# Designing a nanobody against an archaeal DUF5615 protein

The target was a DUF5615 domain-containing protein from Archaea.

Target sequence: MGKDEFFSEVVLDEDVPIQIGYKLEGRDIEILSHESSASDKEVLSFAVESEAPLLTKDEDFRERNEEFEHFGILIDNQMHLRDWNLVADTIEKILENIPKEDLRDNVWRVSDYYGVF

Starting nanobody, numbered sequentially along the chain: QVQLVESGGSLVQPGGSLRLSCAASGRTDSIVAMGWFRQAPGKEREFVAAIDWDGGDTNYADSAKGRFTLSRDNTKNTVYLQMNSLKPDDTAVYYCAALVKLRRGRGYILKLYWGQGTQVTVSS

Computed backbone of the complex, before any changes:
């Protein structure tokens, strides 16, 4: 169980509130983002190139899970309606508690993990 | 690349008020959010409040909601944290932090730059 067992980075899809990134960076999670106006395929490709999970509001990424290998897709389609502190805390807990080998190539509904850890 | 200067930390009594300020200088055109974290002795650094540089949306930790107000000077790269109804649990070093967008290939890395911190002590 080395330091590389868990991700400490995440790619944010363009529509993810920047303040979630602010809070995560404060907990030493590296935040990356693609250029504006990128397609879903381009965003996922960037996450794969970065060897990082992807955080998105867009449920359409579920179909990409079956089409591409990736490092995990974290979805919250109601993210703008939630307490962003709760979302950021939950993302941190997911990354700290789910090993890379379990996170990758799966879709994770972030709201299933509120209060779980 | 970005320098942050905090001021305003002080000793105050419970129930008192204090205003912290933080001025950013240097390459400030890439700042995307700015705000505050705090760290009490023996505890991990925790988020307090942040404001988006575009649009001005604010977000607060649960411990700050209703008591602290983060604001921005529209003409300067400066943020203010107005802290009211202070409690002993608010005692900490308060750090200004600016989130800066740095280019990486087809995208960006977001990086926090930190001030030196300002001590806030709430004690009778």
């Amino acid at each position: 169980m080395g330091k590389d067992e868990f991700f400490s980075e995440v790619v944010l899809d363009e529509d993810v509130p920047i303040q979630i990134g602010y809070k995560l960076e404060g907990r030493d999670i590296e935040i990356l983002s693609h250029e504006s106006s990128a397609s879903d395929k381009e965003v996922l490709s960037f996450a794969v190139e970065s060897e990082a999970p992807l955080l998105t509001k867009d449920e359409d990424f579920r179909e990409r899970n079956e089409e591409f290998e990736h490092f995990g897709i974290l979805i919250d389609n109601q993210m703008h309606l939630r307490d962003w502190n709760l979302v950021a805390d939950t993302i941190e807990k997911i990354l700290e508690n789910i090993p890379k080998e379990d996170l990758r190539d799966n879709v994770w509904r972030v709201s299933d993990y509120y209060g779980v850890f | 690349q970005v320098q942050l200067v905090e001021s305003g930390g002080s000793l105050v009594q419970p129930g008192g008020s204090l205003r912290l300020s933080c001025a950013a200088s240097g390459r400030t055109d890439s700042i995307v959010a700015m705000g505050w974290f705090r760290q009490a002795p023996g505890k991990e650094r925790e988020f307090v409040a942040a404001i988006d540089w575009d649009g001005g949306d604010t977000n607060y930790a649960d411990s700050a909601k209703g008591r602290f107000t983060l604001s921005r000077d529209n003409t300067k790269n400066t943020v203010y944290l107005q802290m009211n109804s202070l409690k002993p649990d608010d005692t900490a070093v308060y750090y200004c932090a600016a989130l800066v967008k740095l280019r990486r290939g087809r995208g960006y890395i977001l990086k926090l730059y930190w001030g030196q911190g300002t001590q806030v002590t709430v004690s009778s």

All structures and binding outcomes described here were predicted by computer rather than measured.

## The surface around target Tyr22

Round 1 combined I51L, T58S and A97R. In the nanobody's CDR2, Ile51 and Thr58 only grazed target Gln19, while the backbone of Ala97 in CDR3 hydrogen-bonded to target Tyr22. Predicted affinity decreased sharply, and the starting design remained the current lead. The variant had no reliable bound arrangement. A long, charged arginine may have crowded target Tyr22, although the effects of the three edits could not be separated.

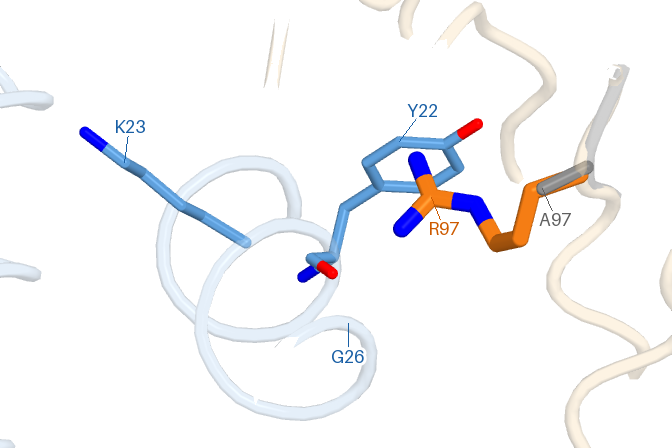
A97R laid onto the earlier design's pose, with the old side chain in gray, the new one in orange and target Tyr22, Lys23 and Gly26 in blue. These views use one predicted model apiece and draw its polar contacts as dashes; the text goes by what most predictions agree on, which may be fewer bonds.

Round 2 made one edit, L99Y, at a CDR3 leucine that lay against target Ile18, Tyr22 and Glu25. Computed binding went down steeply, and the edit was dropped. The nanobody could no longer be placed with confidence, which suggested that the space beside these helical residues suited leucine but not a larger, rigid ring bearing a hydroxyl.

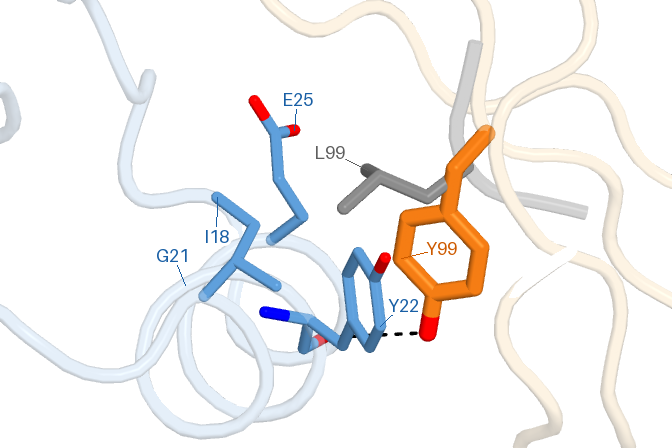
L99Y beside target Ile18, Gly21, Tyr22 and Glu25.

## CDR contacts with the target's helix and strand

Round 3 brought together V32L, A33V and I109R. In CDR1, Val32 touched target Ile18 and Ala33 touched target Tyr22; in CDR3, Ile109 rested on target Leu32, a strand residue. The modelled interface improved, and this variant became the current lead.

The nanobody's new Leu32 still met target Ile18, while its Val33 reached target Ile18, Gln19 and Tyr22. Arg109 kept the contact with target Leu32, and both it and nanobody Arg104 formed salt bridges with target Glu30. The bridge from nanobody Lys65 to target Asp83 was lost. Fuller hydrophobic packing and complementary charge could both have helped, but no edit was tested alone.

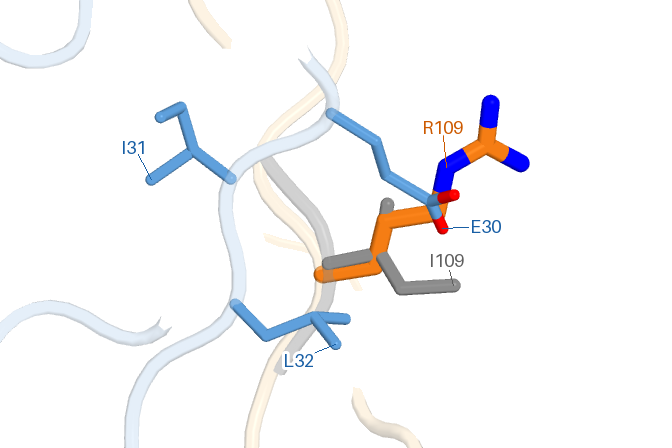
I109R beside target Glu30, Ile31 and Leu32.

Round 4 tried A50R, L110F and L112F. Ala50 in CDR2 touched target Tyr22, and Leu112 in CDR3 touched target Tyr22 and Glu25. Nanobody Leu110 lay against target Ile18 and Ile31, pairing with the latter through a backbone hydrogen bond. The set was predicted to impair binding severely and was discarded. No dependable complex emerged. All three side chains had grown, so overcrowding was a plausible cause.

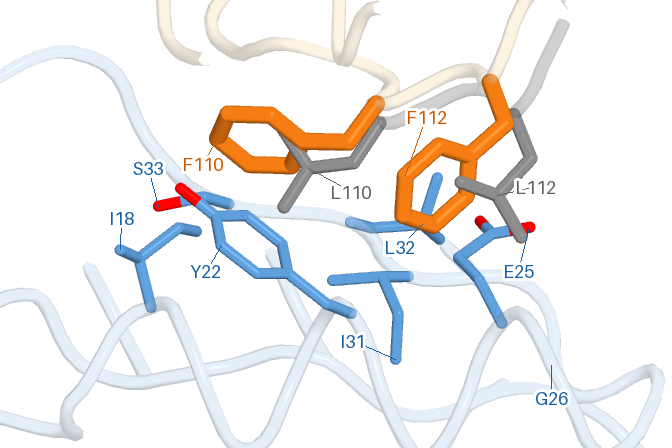
L110F and L112F with target residues including Ile18, Tyr22, Glu25 and Ile31.

In round 5, the edits were A50E, T58N and Y108I. Nanobody Ala50 sat against target Tyr22, and Thr58 brushed target Gln19. Tyr108 in CDR3 shared a backbone hydrogen bond with target Ser33 and leaned on target Glu35. Predicted affinity decreased greatly, leaving the current lead in place.

Glu50 contacted target Gln19 and Tyr22, Asn58 had no stable partner, and Ile108 kept the backbone bond but shifted its packing to target Ser33. Nanobody Asp57 lost its bond to target Gln19, and Arg104 its bridge to target Glu30. Burying a carboxylate beside an aromatic ring may have been costly, though the other edits could have contributed.

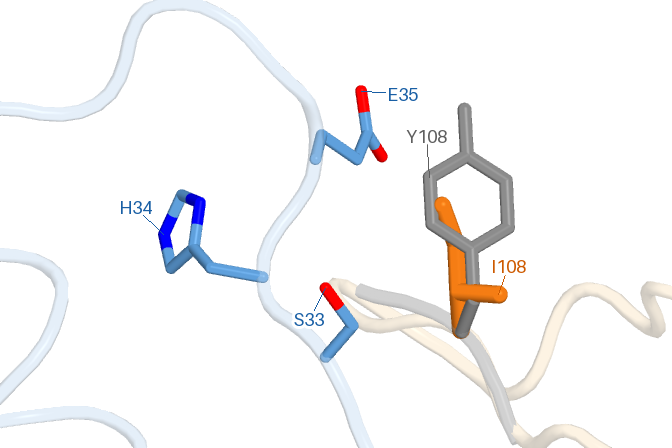
Y108I beside target Ser33, His34 and Glu35.

Round 6 tested D29S in CDR1, where the aspartate had no lasting contact with the target. Computed binding stayed about level, and the edit was not kept. Serine found no partner either, so the position probably lay outside the working interface.

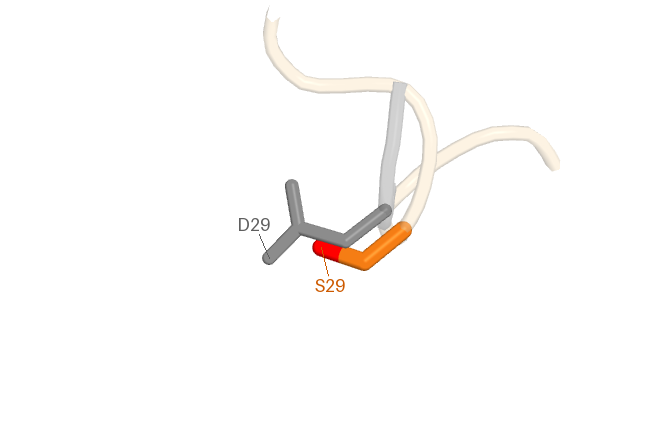
D29S, with no target residue near enough to be drawn.

Round 7 combined G35W, A50Q and R109K. The backbone of Gly35 in CDR1 hydrogen-bonded to target Tyr22, which nanobody Ala50 also touched. Arg109 bridged to target Glu30 and rested on target Leu32. The modelled interface deteriorated badly, and the set was rejected. There was no trustworthy pose to inspect. Since lysine preserved the positive charge, the added bulk around target Tyr22 seemed the likelier cause.

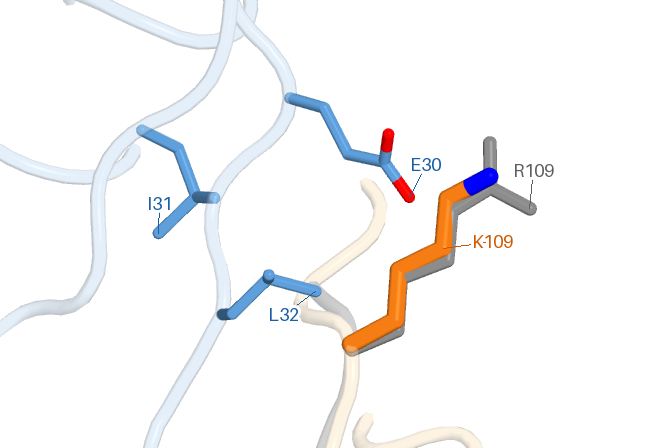
R109K beside target Glu30, Ile31 and Leu32.

Round 8 introduced D57E, A97V and L110M. Through their backbones, nanobody Asp57, Ala97 and Leu110 bonded to target Gln19, Tyr22 and Ile31, respectively; the leucine also nestled against target Ile18 and Ile31. Predicted affinity hardly changed, so the current lead stood.

All those contacts survived. Glu57 added packing against target Trp84, and Val97 against target Tyr22, but framework Glu44 lost its bridge to target Arg27 and framework Trp114 left target Gly26. These conservative edits appeared to fit, with gains perhaps offset by losses.

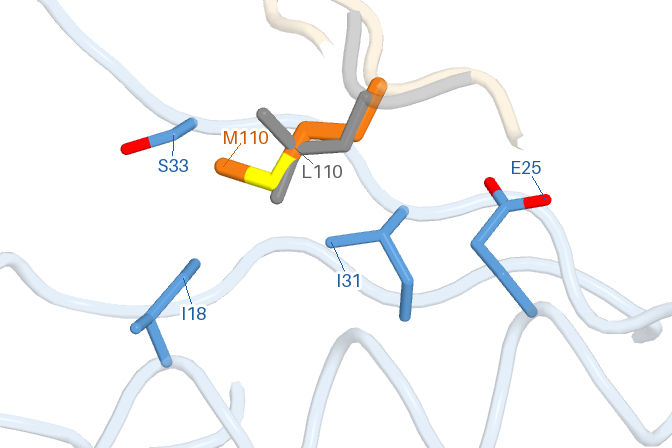
L110M among target Ile18, Glu25, Ile31 and Ser33.

## Loop positions facing target His34, Glu25 and Gln19

Round 9 made the edit G107F at a CDR3 glycine that skimmed target Ser33, His34, Glu35 and Phe46. It was predicted to leave binding much as it was, and glycine was retained. Phe107 settled against target His34 and Phe46, but salt bridges from nanobody Arg104 to target Glu30 and from Arg106 to target Glu49 disappeared. The new packing may simply have been traded for charge pairing.

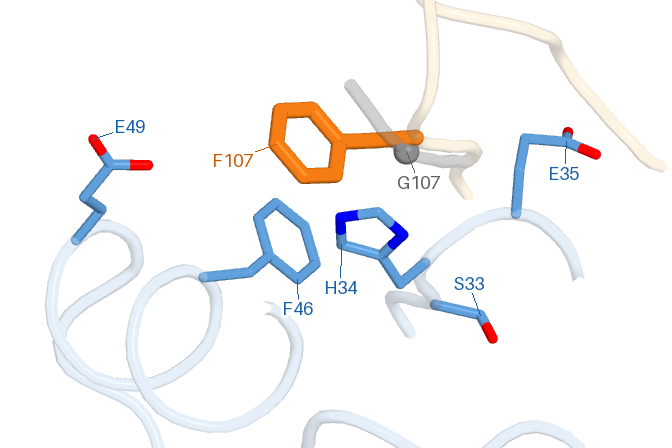
G107F near target Ser33, His34, Glu35, Phe46 and Glu49.

Round 10 tested L112N, replacing the CDR3 leucine that lay against target Tyr22 and Glu25. Computed binding went up, and the edit joined those from round 3 in the current lead.

Asn112 preserved the packing and added hydrogen bonds, from its side chain to the backbone of target Tyr22 and from both its side chain and backbone to target Glu25. In the framework, Glu44 and Arg45 gained contacts with target Arg27, and Phe47 with target Asn85. An amide can satisfy polar groups that a leucine side chain can only cover, which probably explained the gain.

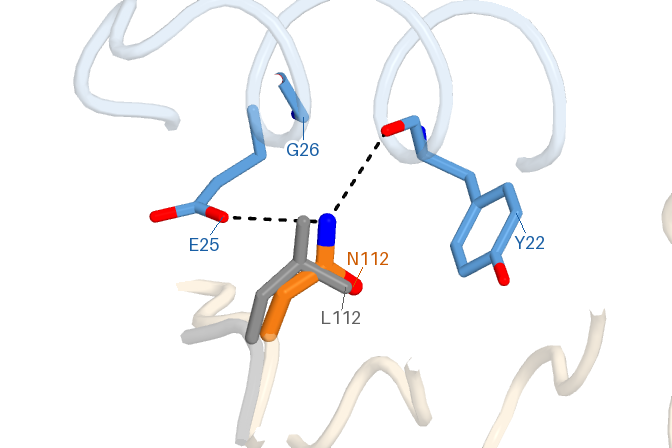
L112N beside target Tyr22, Glu25 and Gly26.

Round 11 turned to D57G in CDR2, where the aspartate's backbone bonded to target Gln19. Predicted affinity held roughly steady, and the edit was not adopted. Glycine made the same bond, as glutamate had earlier, suggesting that the side chain mattered little here.

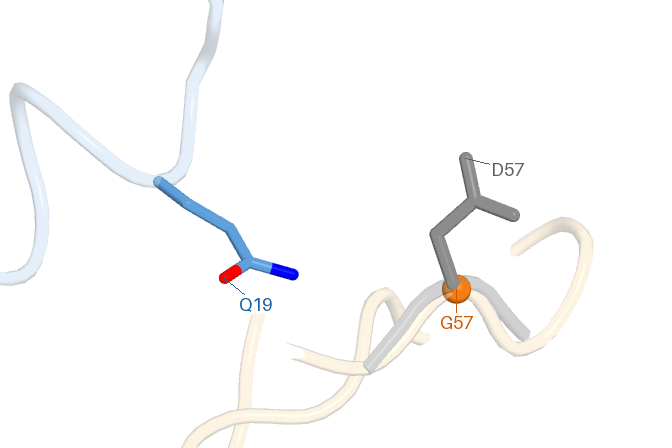
D57G beside target Gln19.

## CDR3 along the target strand

Round 12 changed three neighbours with Y108I, R109W and L110G. Nanobody Tyr108 paired with the backbone of target Ser33 and touched target Glu35. In the current lead, Arg109 simply rested on target Leu32, while Leu110 both paired with and packed against target Ile31. Computed binding went far down, and none of the edits was kept.

The backbone bonds persisted, but Ile108 and Gly110 lost their predecessors' packing, and Trp109 lay against target Glu30. Nanobody Leu99 gained contact with target Ile31, whereas the Arg104 bridge to target Glu30 and the recent framework contacts with target Arg27 vanished. Backbone pairing apparently needed support from suitable side chains.

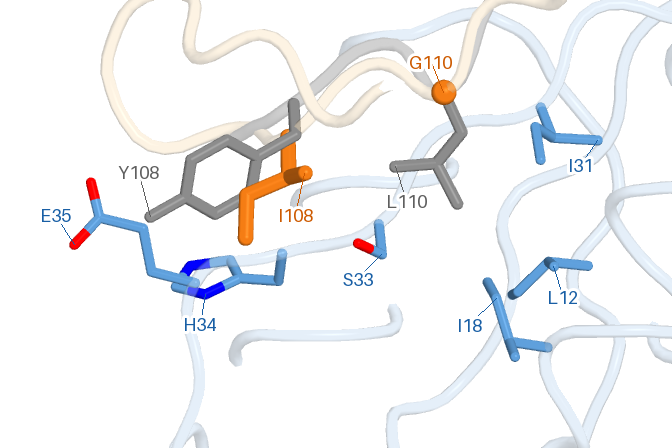
Y108I and L110G with target residues including Ile18, Ile31, Ser33 and Glu35.

Round 13 combined L99R, R109M and L110I. Nanobody Leu99 touched target Ile18, Tyr22 and Glu25, while Arg109 and Leu110 met target Leu32 and Ile31, respectively. A large decrease in predicted affinity followed, and the current lead was unchanged. No convincing bound structure was obtained. Arginine may have been too long and polar for position 99, consistent with the earlier tyrosine result, but its effect was not isolated.

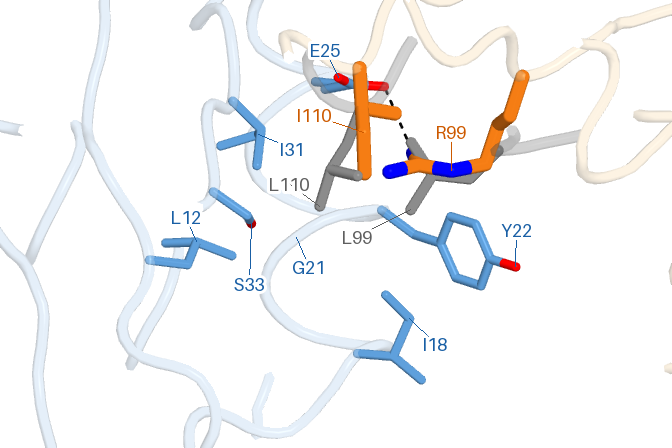
L110I and L99R with target residues including Ile18, Tyr22, Glu25 and Ile31.

## CDR1 and CDR3 across the target helix and the Glu35 loop

Round 14 tried G35L, R103N and Y108F. Nanobody Gly35 bonded through its backbone to target Tyr22, Arg103 formed a salt bridge with target Glu35, and Tyr108 engaged target Ser33 and Glu35. The modelled interface deteriorated markedly, and the variant was set aside.

Leu35 pressed against target Tyr22 without the hydrogen bond, Asn103 had no steady partner, and Phe108 kept its backbone bond while packing against target Ser33. Nanobody Arg106 and Arg109 gained contacts, but in CDR1, Leu32 lost target Ile18 and Val33 lost target Ile18 and Gln19. A side chain at position 35 may have lifted CDR1 off the helix, and the missing salt bridge could also have mattered.

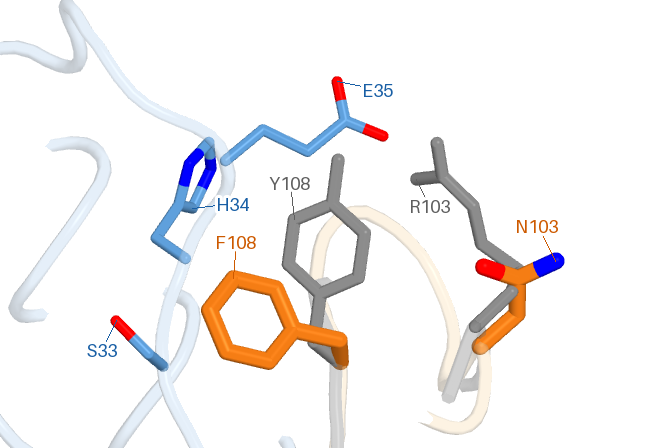
Y108F and R103N near target Ser33, His34 and Glu35.

Round 15 introduced G35Y, L99F and Y108N. Nanobody Gly35 bonded to target Tyr22, Leu99 covered target Ile18, Tyr22 and Glu25, and Tyr108 met target Ser33 and Glu35. Together the edits were predicted to impair binding greatly, and they were dropped.

Tyr35 exchanged the hydrogen bond for packing, Phe99 additionally reached target Gly21, and Asn108 retained only the backbone bond. Despite new contacts from nanobody Arg106 and Arg109, its Leu32, Val33 and Phe37 parted from target Ile18, Gln19 and Tyr22, respectively. The larger rings probably displaced their neighbours from the helix.

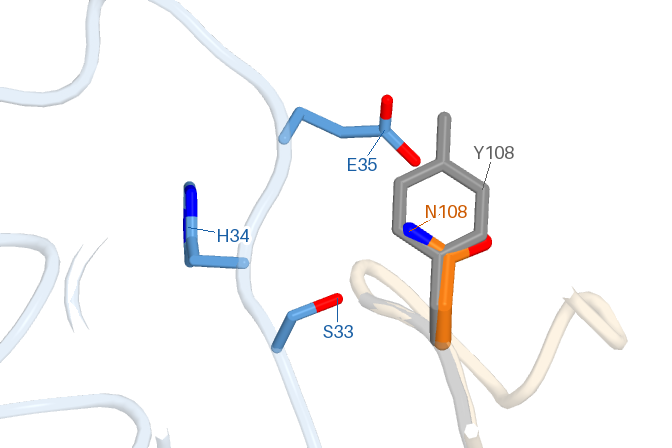
Y108N beside target Ser33, His34 and Glu35.

Round 16 tested N112K, where the nanobody's asparagine packed against and hydrogen-bonded to target Tyr22 and Glu25. Computed binding was essentially unchanged, and asparagine stayed. Lys112 kept the packing and bonded to the backbones of both target residues. Nanobody Arg109 gained contact with target Glu30, while Phe37 lost target Gly26 and Glu44 lost target Arg27. Position 112 seemed to accept hydrogen-bond donors of quite different lengths.

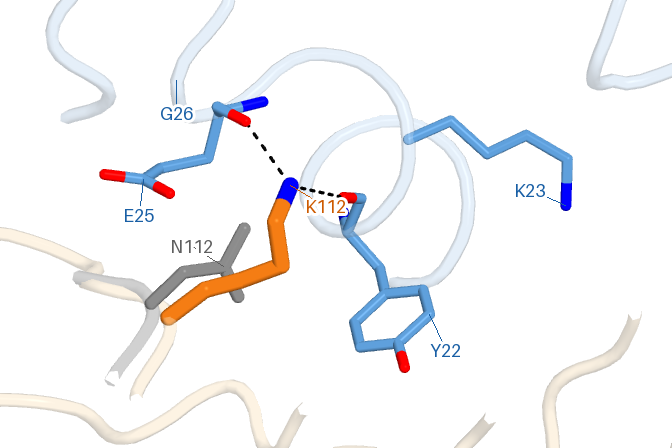
N112K beside target Tyr22, Lys23, Glu25 and Gly26.

## The whole interface

The best design was the one from round 10, carrying V32L, A33V, I109R and L112N. Its predicted affinity was far higher than that of the starting nanobody, and its interface was modelled with confidence.

Final sequence: QVQLVESGGSLVQPGGSLRLSCAASGRTDSILVMGWFRQAPGKEREFVAAIDWDGGDTNYADSAKGRFTLSRDNTKNTVYLQMNSLKPDDTAVYYCAALVKLRRGRGYRLKNYWGQGTQVTVSS

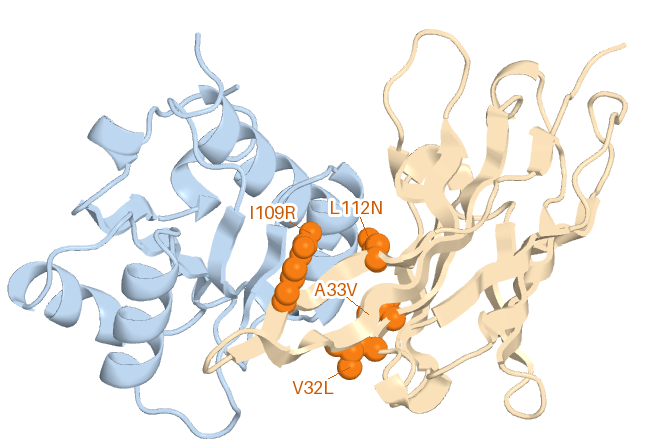
The final complex, with the target in pale blue, the nanobody in pale orange and side chains that differ from the start as orange spheres.

The predictions favored a close fit around target Tyr22 and Ile18. On the nanobody, this meant glycine at 35, alanine at 50, alanine or valine at 97, and medium-sized hydrophobic residues at 32, 33 and 99, supported by framework Phe37 and Phe47. At position 112, facing target Tyr22 and Glu25, a hydrogen-bond donor such as asparagine or lysine was preferred to leucine.

Along target Ile31 to Ser33, the favored designs paired backbones through nanobody positions 108 and 110, with tyrosine at the first and leucine or methionine at the second. Nanobody Arg103 and Arg104 complemented target Glu35 and Glu30, while Arg109 lay against target Leu32. Nanobody positions 29, 57 and 107 tolerated the edits tried, with no predicted benefit.

The clearest thing to avoid was tyrosine at nanobody position 99. On the less direct evidence of combined edits, the predictions also disfavored bulky or charged replacements at 35, 50, 97 and 99, and removal of the hydrophobic side chain at 110.